# Fitting a nanobody to a DUF3194 protein

The starting design is a 113-residue nanobody whose three CDR loops, helped by its framework, lie against helices of a DUF3194 domain-containing protein from Thermoprotei. Every structure and binding verdict here is computed, not measured.

Target sequence: MFVDKKESSIISLNLDLEKIDENVLSEIIFDAEEIIRQYIVKEVGDKLVSDLNITIIVDKNDKITFTIDVAFSAPKFLEMEYDNIIDNAIRNAAKVIEERLMMYVKK

Starting nanobody: DVQLVESGGGLVQPGGSLRLSCAASESLFHLLSIAWYRQGPGEQRELVAVISSRGTTNYADSVKGRFTISRDNAKNMVYLLMSNLRPEDTAVYYCNRNAYDPWGQGTQVTVSS

Numbering is sequential along each chain, rather than by an antibody scheme. CDR1 and CDR2 meet the target's acidic Asp31 and Glu27, while CDR3 rests on its Lys95 and Val96. Mutations are always in the binder, and each candidate is compared with the parent, the best design so far.

## 1. Tyr100Arg

Tyr100 in CDR3 lies against target Lys95 and Val96. Does Tyr100Arg make a better or a worse binder?

Result: A predicted worse binder, with no reliable pose. Losing the flat ring probably costs packing, and arginine may also repel that lysine.

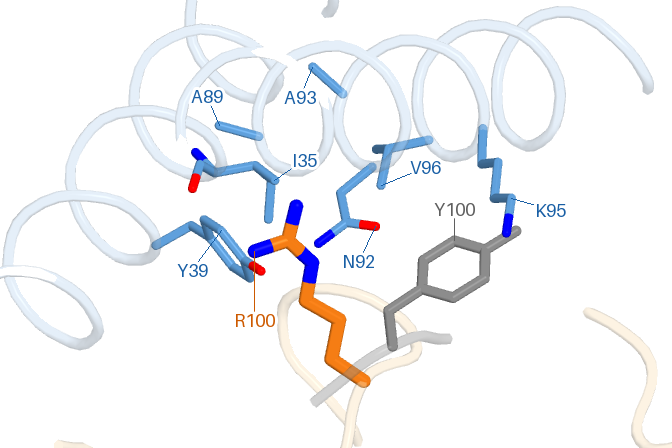
Tyr100Arg overlaid on the parent's pose near target Lys95 and Val96, with the old side chain gray, the new one orange and target residues blue. Each close-up shows one of several predicted models, with close polar atoms joined by dashes; only those that persist from model to model count as bonds in the text.

## 2. Arg97Thr

Arg97 in CDR3 hydrogen-bonds to target Gln38 and has a backbone hydrogen bond with target Arg100. Would Arg97Thr disrupt binding?

Result: Yes, predicted binding suffers, and the placement becomes uncertain. Threonine is probably too short to reach Gln38.

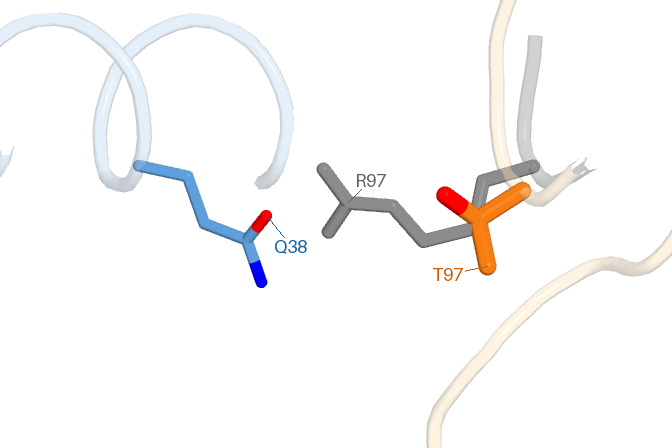
Arg97Thr overlaid on the parent's pose beside target Gln38.

## 3. Val50Asn and Asn98Asp

Val50 in CDR2 rests against target Arg100, and Asn98 in CDR3 against target Val96. Is the effect of Val50Asn with Asn98Asp on affinity positive, negative or null?

Result: Negative in the prediction, with no dependable pose. Both mutations add polarity at packing contacts, so either could be responsible.

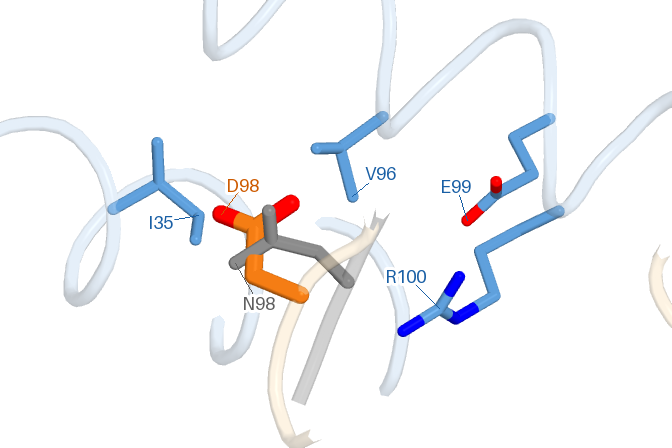
Asn98Asp overlaid on the parent's pose near target Val96, Glu99 and Arg100.

## 4. Ser33Lys and Val50Glu

Ser33 in CDR1 hydrogen-bonds to target Asp31, and Val50 touches target Arg100. Do Ser33Lys and Val50Glu improve complementarity?

Result: No, modelled binding worsens and no clear pose emerges. The charges look matched to their partners, but the longer side chains may not fit.

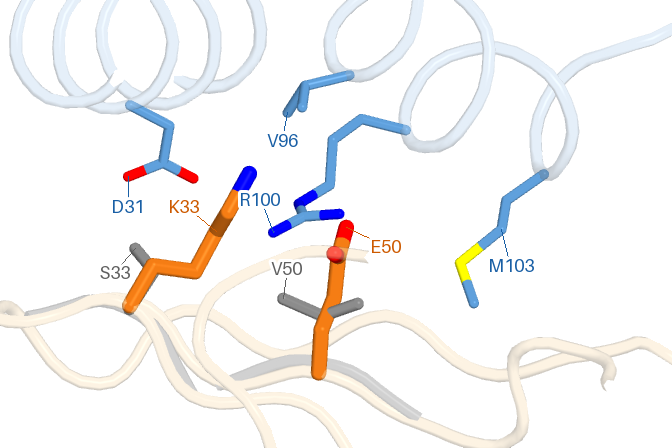
Ser33Lys and Val50Glu overlaid on the parent's pose near target Asp31 and Arg100.

## 5. Arg97Gly

Arg97 links the parent to target Gln38 and Arg100. Is complex formation favored or disfavored by Arg97Gly?

Result: Disfavored, as computed, with the binder's position unresolved. Like threonine, glycine cannot offer arginine's long polar reach, and it may also loosen the loop.

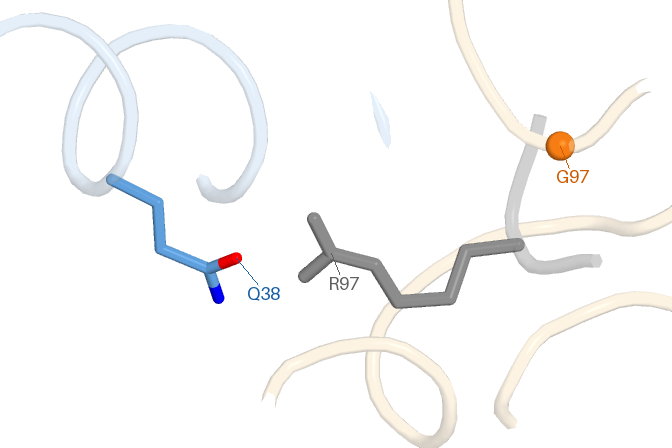
Arg97Gly beside target Gln38.

## 6. Thr56Trp, Arg97Tyr and Tyr100Gln

Thr56 in CDR2 grazes target Glu27, Arg97 bonds to target Gln38 and Arg100, and Tyr100 covers target Lys95 and Val96. Do Thr56Trp, Arg97Tyr and Tyr100Gln affect binding?

Result: They seem to: predicted binding weakens, without a trustworthy pose. Two CDR3 residues that were costly to replace alone are gone, so the tryptophan cannot be judged.

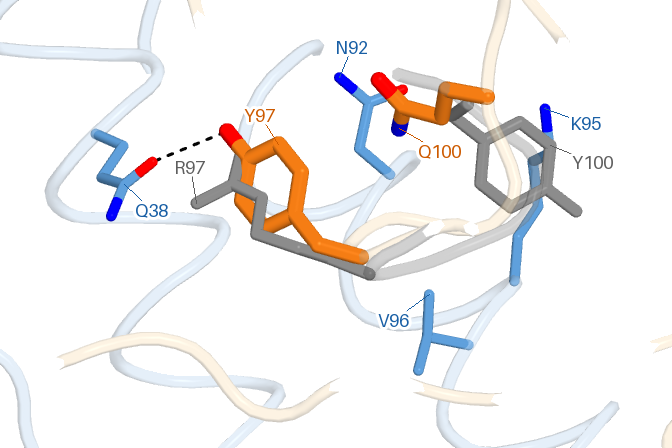
Tyr100Gln and Arg97Tyr near target Gln38, Lys95 and Val96.

## 7. Ala99Gly and Tyr100Arg

Ala99 in CDR3 brushes target Glu99, while Tyr100 leans on target Lys95 and Val96. Is the binder better or worse with Ala99Gly and Tyr100Arg?

Result: Predicted to be worse, with no settled placement. Tyr100Arg also lost alone, and any flexibility added by glycine does not rescue it.

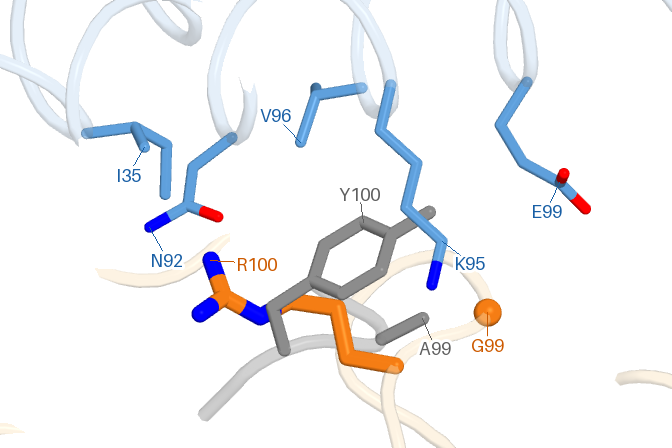
Tyr100Arg and Ala99Gly near target Lys95, Val96 and Glu99.

## 8. Asn98Ile

Asn98 holds a polar amide against the target's nonpolar Val96. Would Asn98Ile disrupt binding?

Result: No, it greatly enhances predicted binding, and this candidate becomes the parent. Ile98 contacts target Val96, Glu99 and Arg100, probably suiting the valine and the hydrocarbon stems of the charged residues better than an amide does. Elsewhere, binder Leu32 gains contact with target Ile35, and binder Arg54 with target Phe30. Binder Arg97 loses both hydrogen bonds, so they are not essential in this pose.

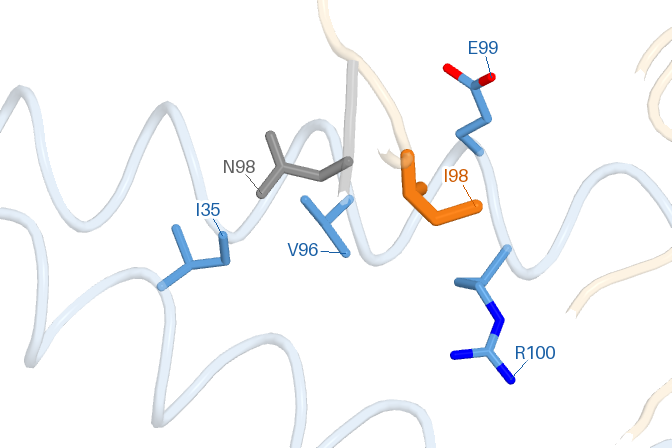
Asn98Ile near target Ile35, Val96, Glu99 and Arg100.

## 9. His30Asn and Ala99Tyr

His30 in CDR1 only skims target Gln38. Ala99 now sits against target Lys95 and Val96, with a backbone hydrogen bond to target Glu99. Do His30Asn and Ala99Tyr shift affinity up, down or not at all?

Result: Sharply down in the prediction, leaving no credible pose. Tyrosine may crowd alanine's niche, though the two mutations cannot be separated.

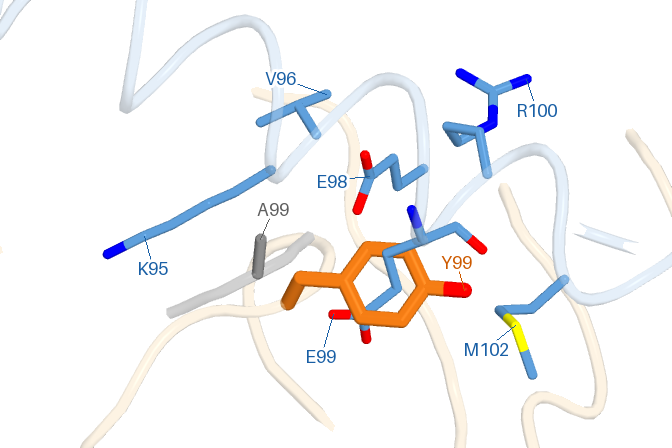
Ala99Tyr overlaid on the parent's pose near target Lys95, Val96 and Glu99.

## 10. His30Leu, Ser52Asn and Asn58Asp

His30 lightly touches target Gln38. In CDR2, Ser52 hydrogen-bonds to target Glu27, while Asn58 hydrogen-bonds to target Arg100 and contacts target Met103. Do His30Leu, Ser52Asn and Asn58Asp improve complementarity?

Result: Yes, modelled binding improves greatly, and all three carry forward. Leu30 makes a backbone hydrogen bond with target Gln38, and Asn52 bonds to both target Glu27 and Asp31. Asp58 forms a salt bridge with target Arg100, keeps touching Met103 and hydrogen-bonds to the target's Tyr104. The richer polar network plausibly explains the gain, but no single mutation can claim it.

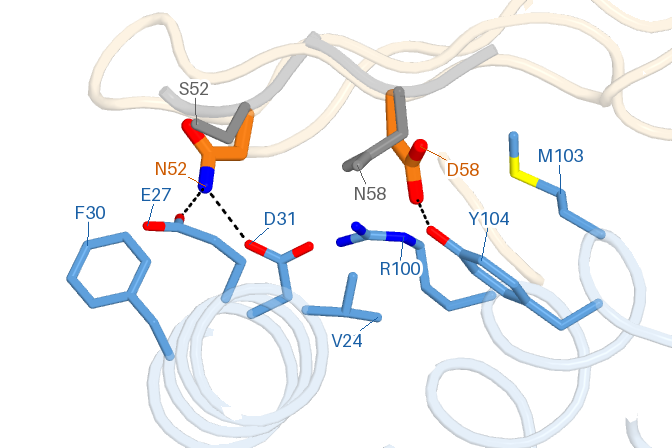
Asn58Asp and Ser52Asn near target Glu27, Asp31, Arg100 and Tyr104.

## 11. Arg97Trp and Ala99Leu

In this parent, Arg97 again bonds to target Gln38, and Ala99 meets target Lys95, Val96 and Glu99. Do Arg97Trp and Ala99Leu favor or disfavor the complex?

Result: They strongly disfavor it in the model. Trp97 finds no lasting partner. Leu99 touches target Asn92, Lys95 and Val96, but the backbone bond to target Glu99 disappears. Binder Leu30 and Ser53 also lose hydrogen bonds, suggesting that the added bulk shifts the nanobody.

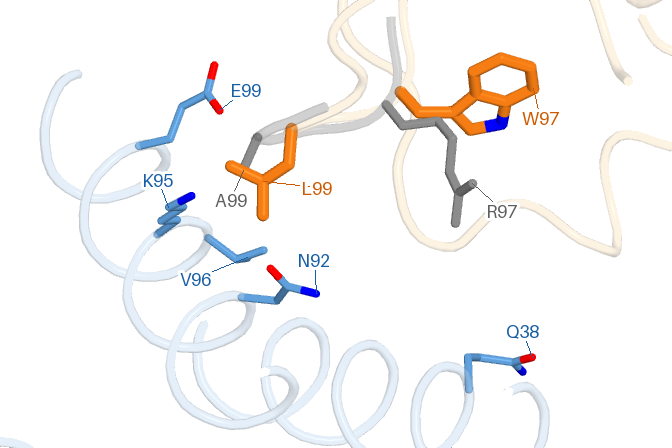
Ala99Leu and Arg97Trp near target Gln38, Asn92, Lys95 and Val96.

## 12. Asn52His and Ile98Leu

Asn52 bridges target Glu27 and Asp31, and Ile98 nestles among target Val96, Glu99 and Arg100. Do Asn52His and Ile98Leu affect binding?

Result: They appear to: predicted binding weakens greatly, and the pose becomes unreliable. Histidine may miss the paired hydrogen bonds, or leucine may branch in the wrong place.

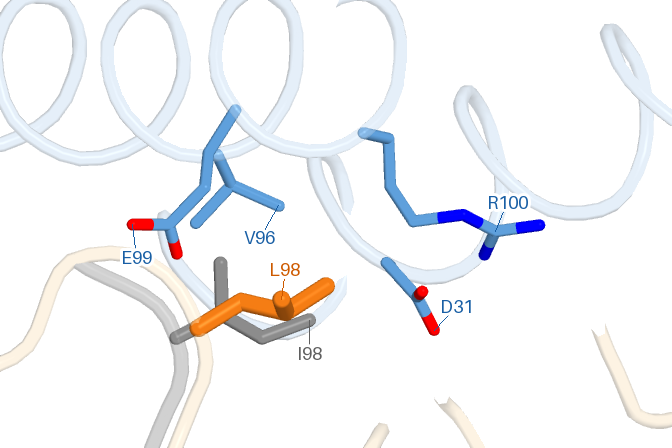
Ile98Leu near target Val96, Glu99 and Arg100.

## 13. Ser33Val and Ile98Val

Ser33 hydrogen-bonds to target Asp31, while Ile98 contacts target Val96, Glu99 and Arg100. Do Ser33Val and Ile98Val give a better or a worse binder?

Result: A predicted better binder, which becomes the parent. Val33 trades the hydrogen bond for packing against target Asp31, which binder Asn52 now presses on too. Val98 keeps target Val96 and Glu99 but lets go of Arg100. The fit may be snugger, though these contacts do not clearly explain the gain.

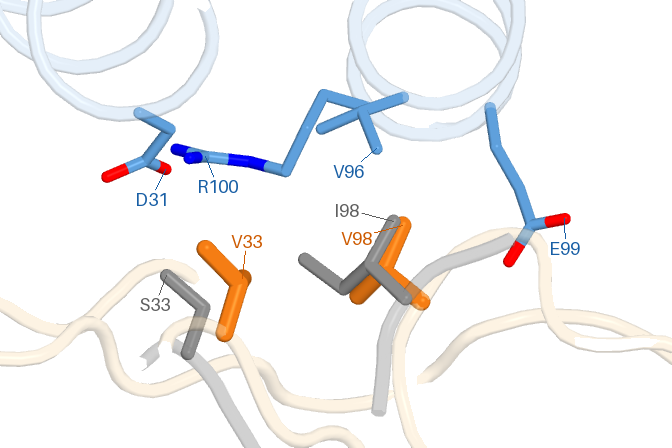
Ile98Val and Ser33Val near target Asp31, Val96 and Glu99.

## 14. Leu30Tyr, Val50Gln and Ala99Ile

Leu30 has a backbone bond with target Gln38, Val50 abuts target Arg100, and Ala99 meets target Lys95, Val96 and Glu99. Would Leu30Tyr, Val50Gln and Ala99Ile disrupt binding?

Result: Yes, severely in the prediction, with no convincing pose. All three side chains grow, so crowding is plausible, but its source is unclear.

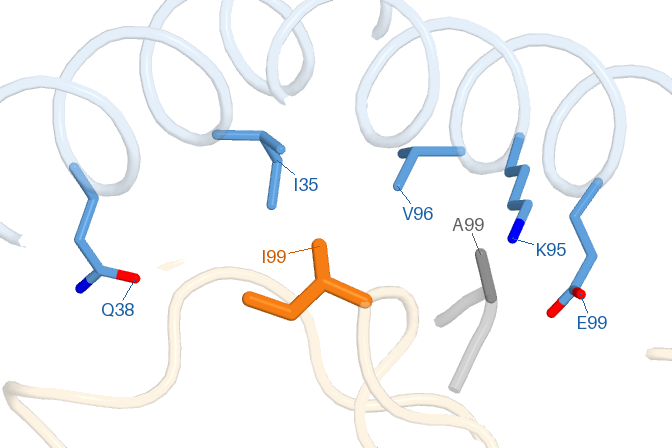
Ala99Ile overlaid on the parent's pose near target Lys95, Val96 and Glu99.

## 15. Leu30Tyr

Leu30 engages target Gln38 through a backbone hydrogen bond. Is the effect of Leu30Tyr alone positive, negative or null?

Result: Negative for predicted affinity. Tyr30 holds no consistent contact, and the Gln38 bond passes to binder Leu31. Binder Leu32 loses its packing with target Glu34, Ile35 and Gln38, which suggests that tyrosine repositions CDR1.

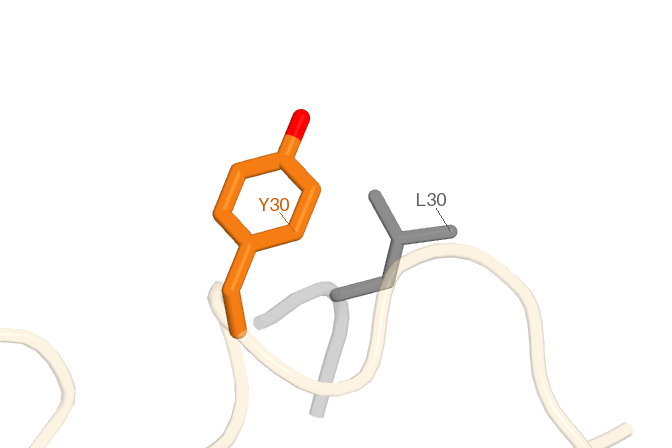
Leu30Tyr with the parent laid onto the new pose, and no target residue close enough to draw.

## 16. Val50Asp, Arg54Met and Val98Arg

Val50 touches target Arg100, and Val98 touches target Val96 and Glu99. Arg54 in CDR2 forms a salt bridge with target Glu27 and lies along target Phe30. Do Val50Asp, Arg54Met and Val98Arg improve complementarity?

Result: No, computed binding is far worse, and no firm pose remains. Methionine cannot form the salt bridge and two nonpolar contacts become charged, so any of the three could contribute.

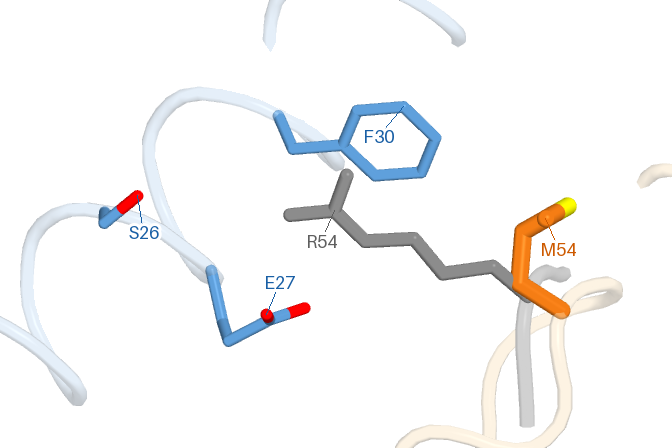
Arg54Met overlaid on the parent's pose near target Ser26, Glu27 and Phe30.

## 17. Ala99Glu

Ala99 tucks against target Lys95 and Val96, with a backbone bond to target Glu99. Is complex formation favored or disfavored by Ala99Glu?

Result: Strongly disfavored in the prediction. The glutamate loses all three contacts and touches only target Asn92. The niche probably lacks room, consistent with the losses of candidates carrying tyrosine, leucine or isoleucine here. Repulsion from target Glu99 may add to the cost.

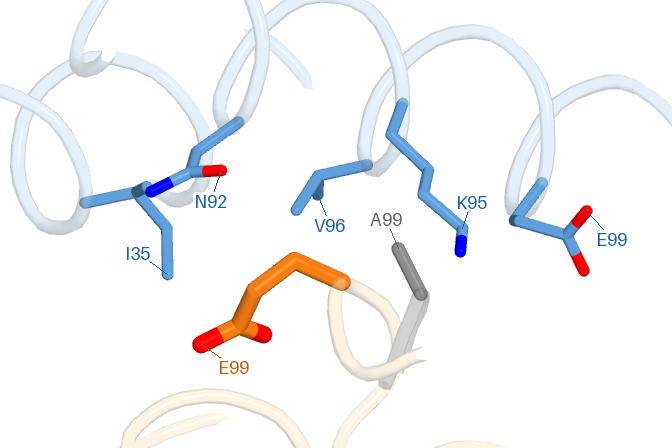
Ala99Glu near target Asn92, Lys95, Val96 and Glu99.

## What this target wants

The best design is candidate 13, predicted to bind far better than the start and with a confidently modelled interface. It carries His30Leu, Ser33Val, Ser52Asn, Asn58Asp and Asn98Val.

Final nanobody: DVQLVESGGGLVQPGGSLRLSCAASESLFLLLVIAWYRQGPGEQRELVAVINSRGTTDYADSVKGRFTISRDNAKNMVYLLMSNLRPEDTAVYYCNRVAYDPWGQGTQVTVSS

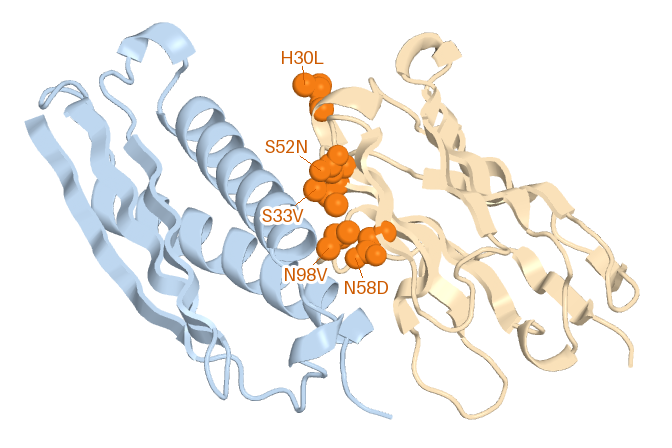
The final complex, with the target pale blue, the binder pale orange and side chains that differ from the start as orange spheres.

The predictions favor compact, nonpolar side chains against the target's Lys95 to Arg100 stretch: isoleucine or valine at binder position 98, alanine at 99 and valine at 50. In CDR1, they favor leucine over tyrosine at 30, with Leu32 against target Ile35 and Val33 against target Asp31.

Polar groups complete the modelled interface. Binder Asn52, Ser53, Arg54 and Thr56 serve the target's acidic Glu27, Asp31 and Glu34. Binder Asp58 bonds to target Tyr104, while framework Tyr37 and Asp61 pair with target Glu99 and Lys19.

The predictions discourage enlarging binder Ala99 or replacing binder Arg97 or Tyr100, although the last two are not among the final design's main contacts. They also lean against polar residues at binder position 50, though these appear only in combinations. A nearby opposite charge on the target is not enough reason to put a charged side chain where a small one already fits.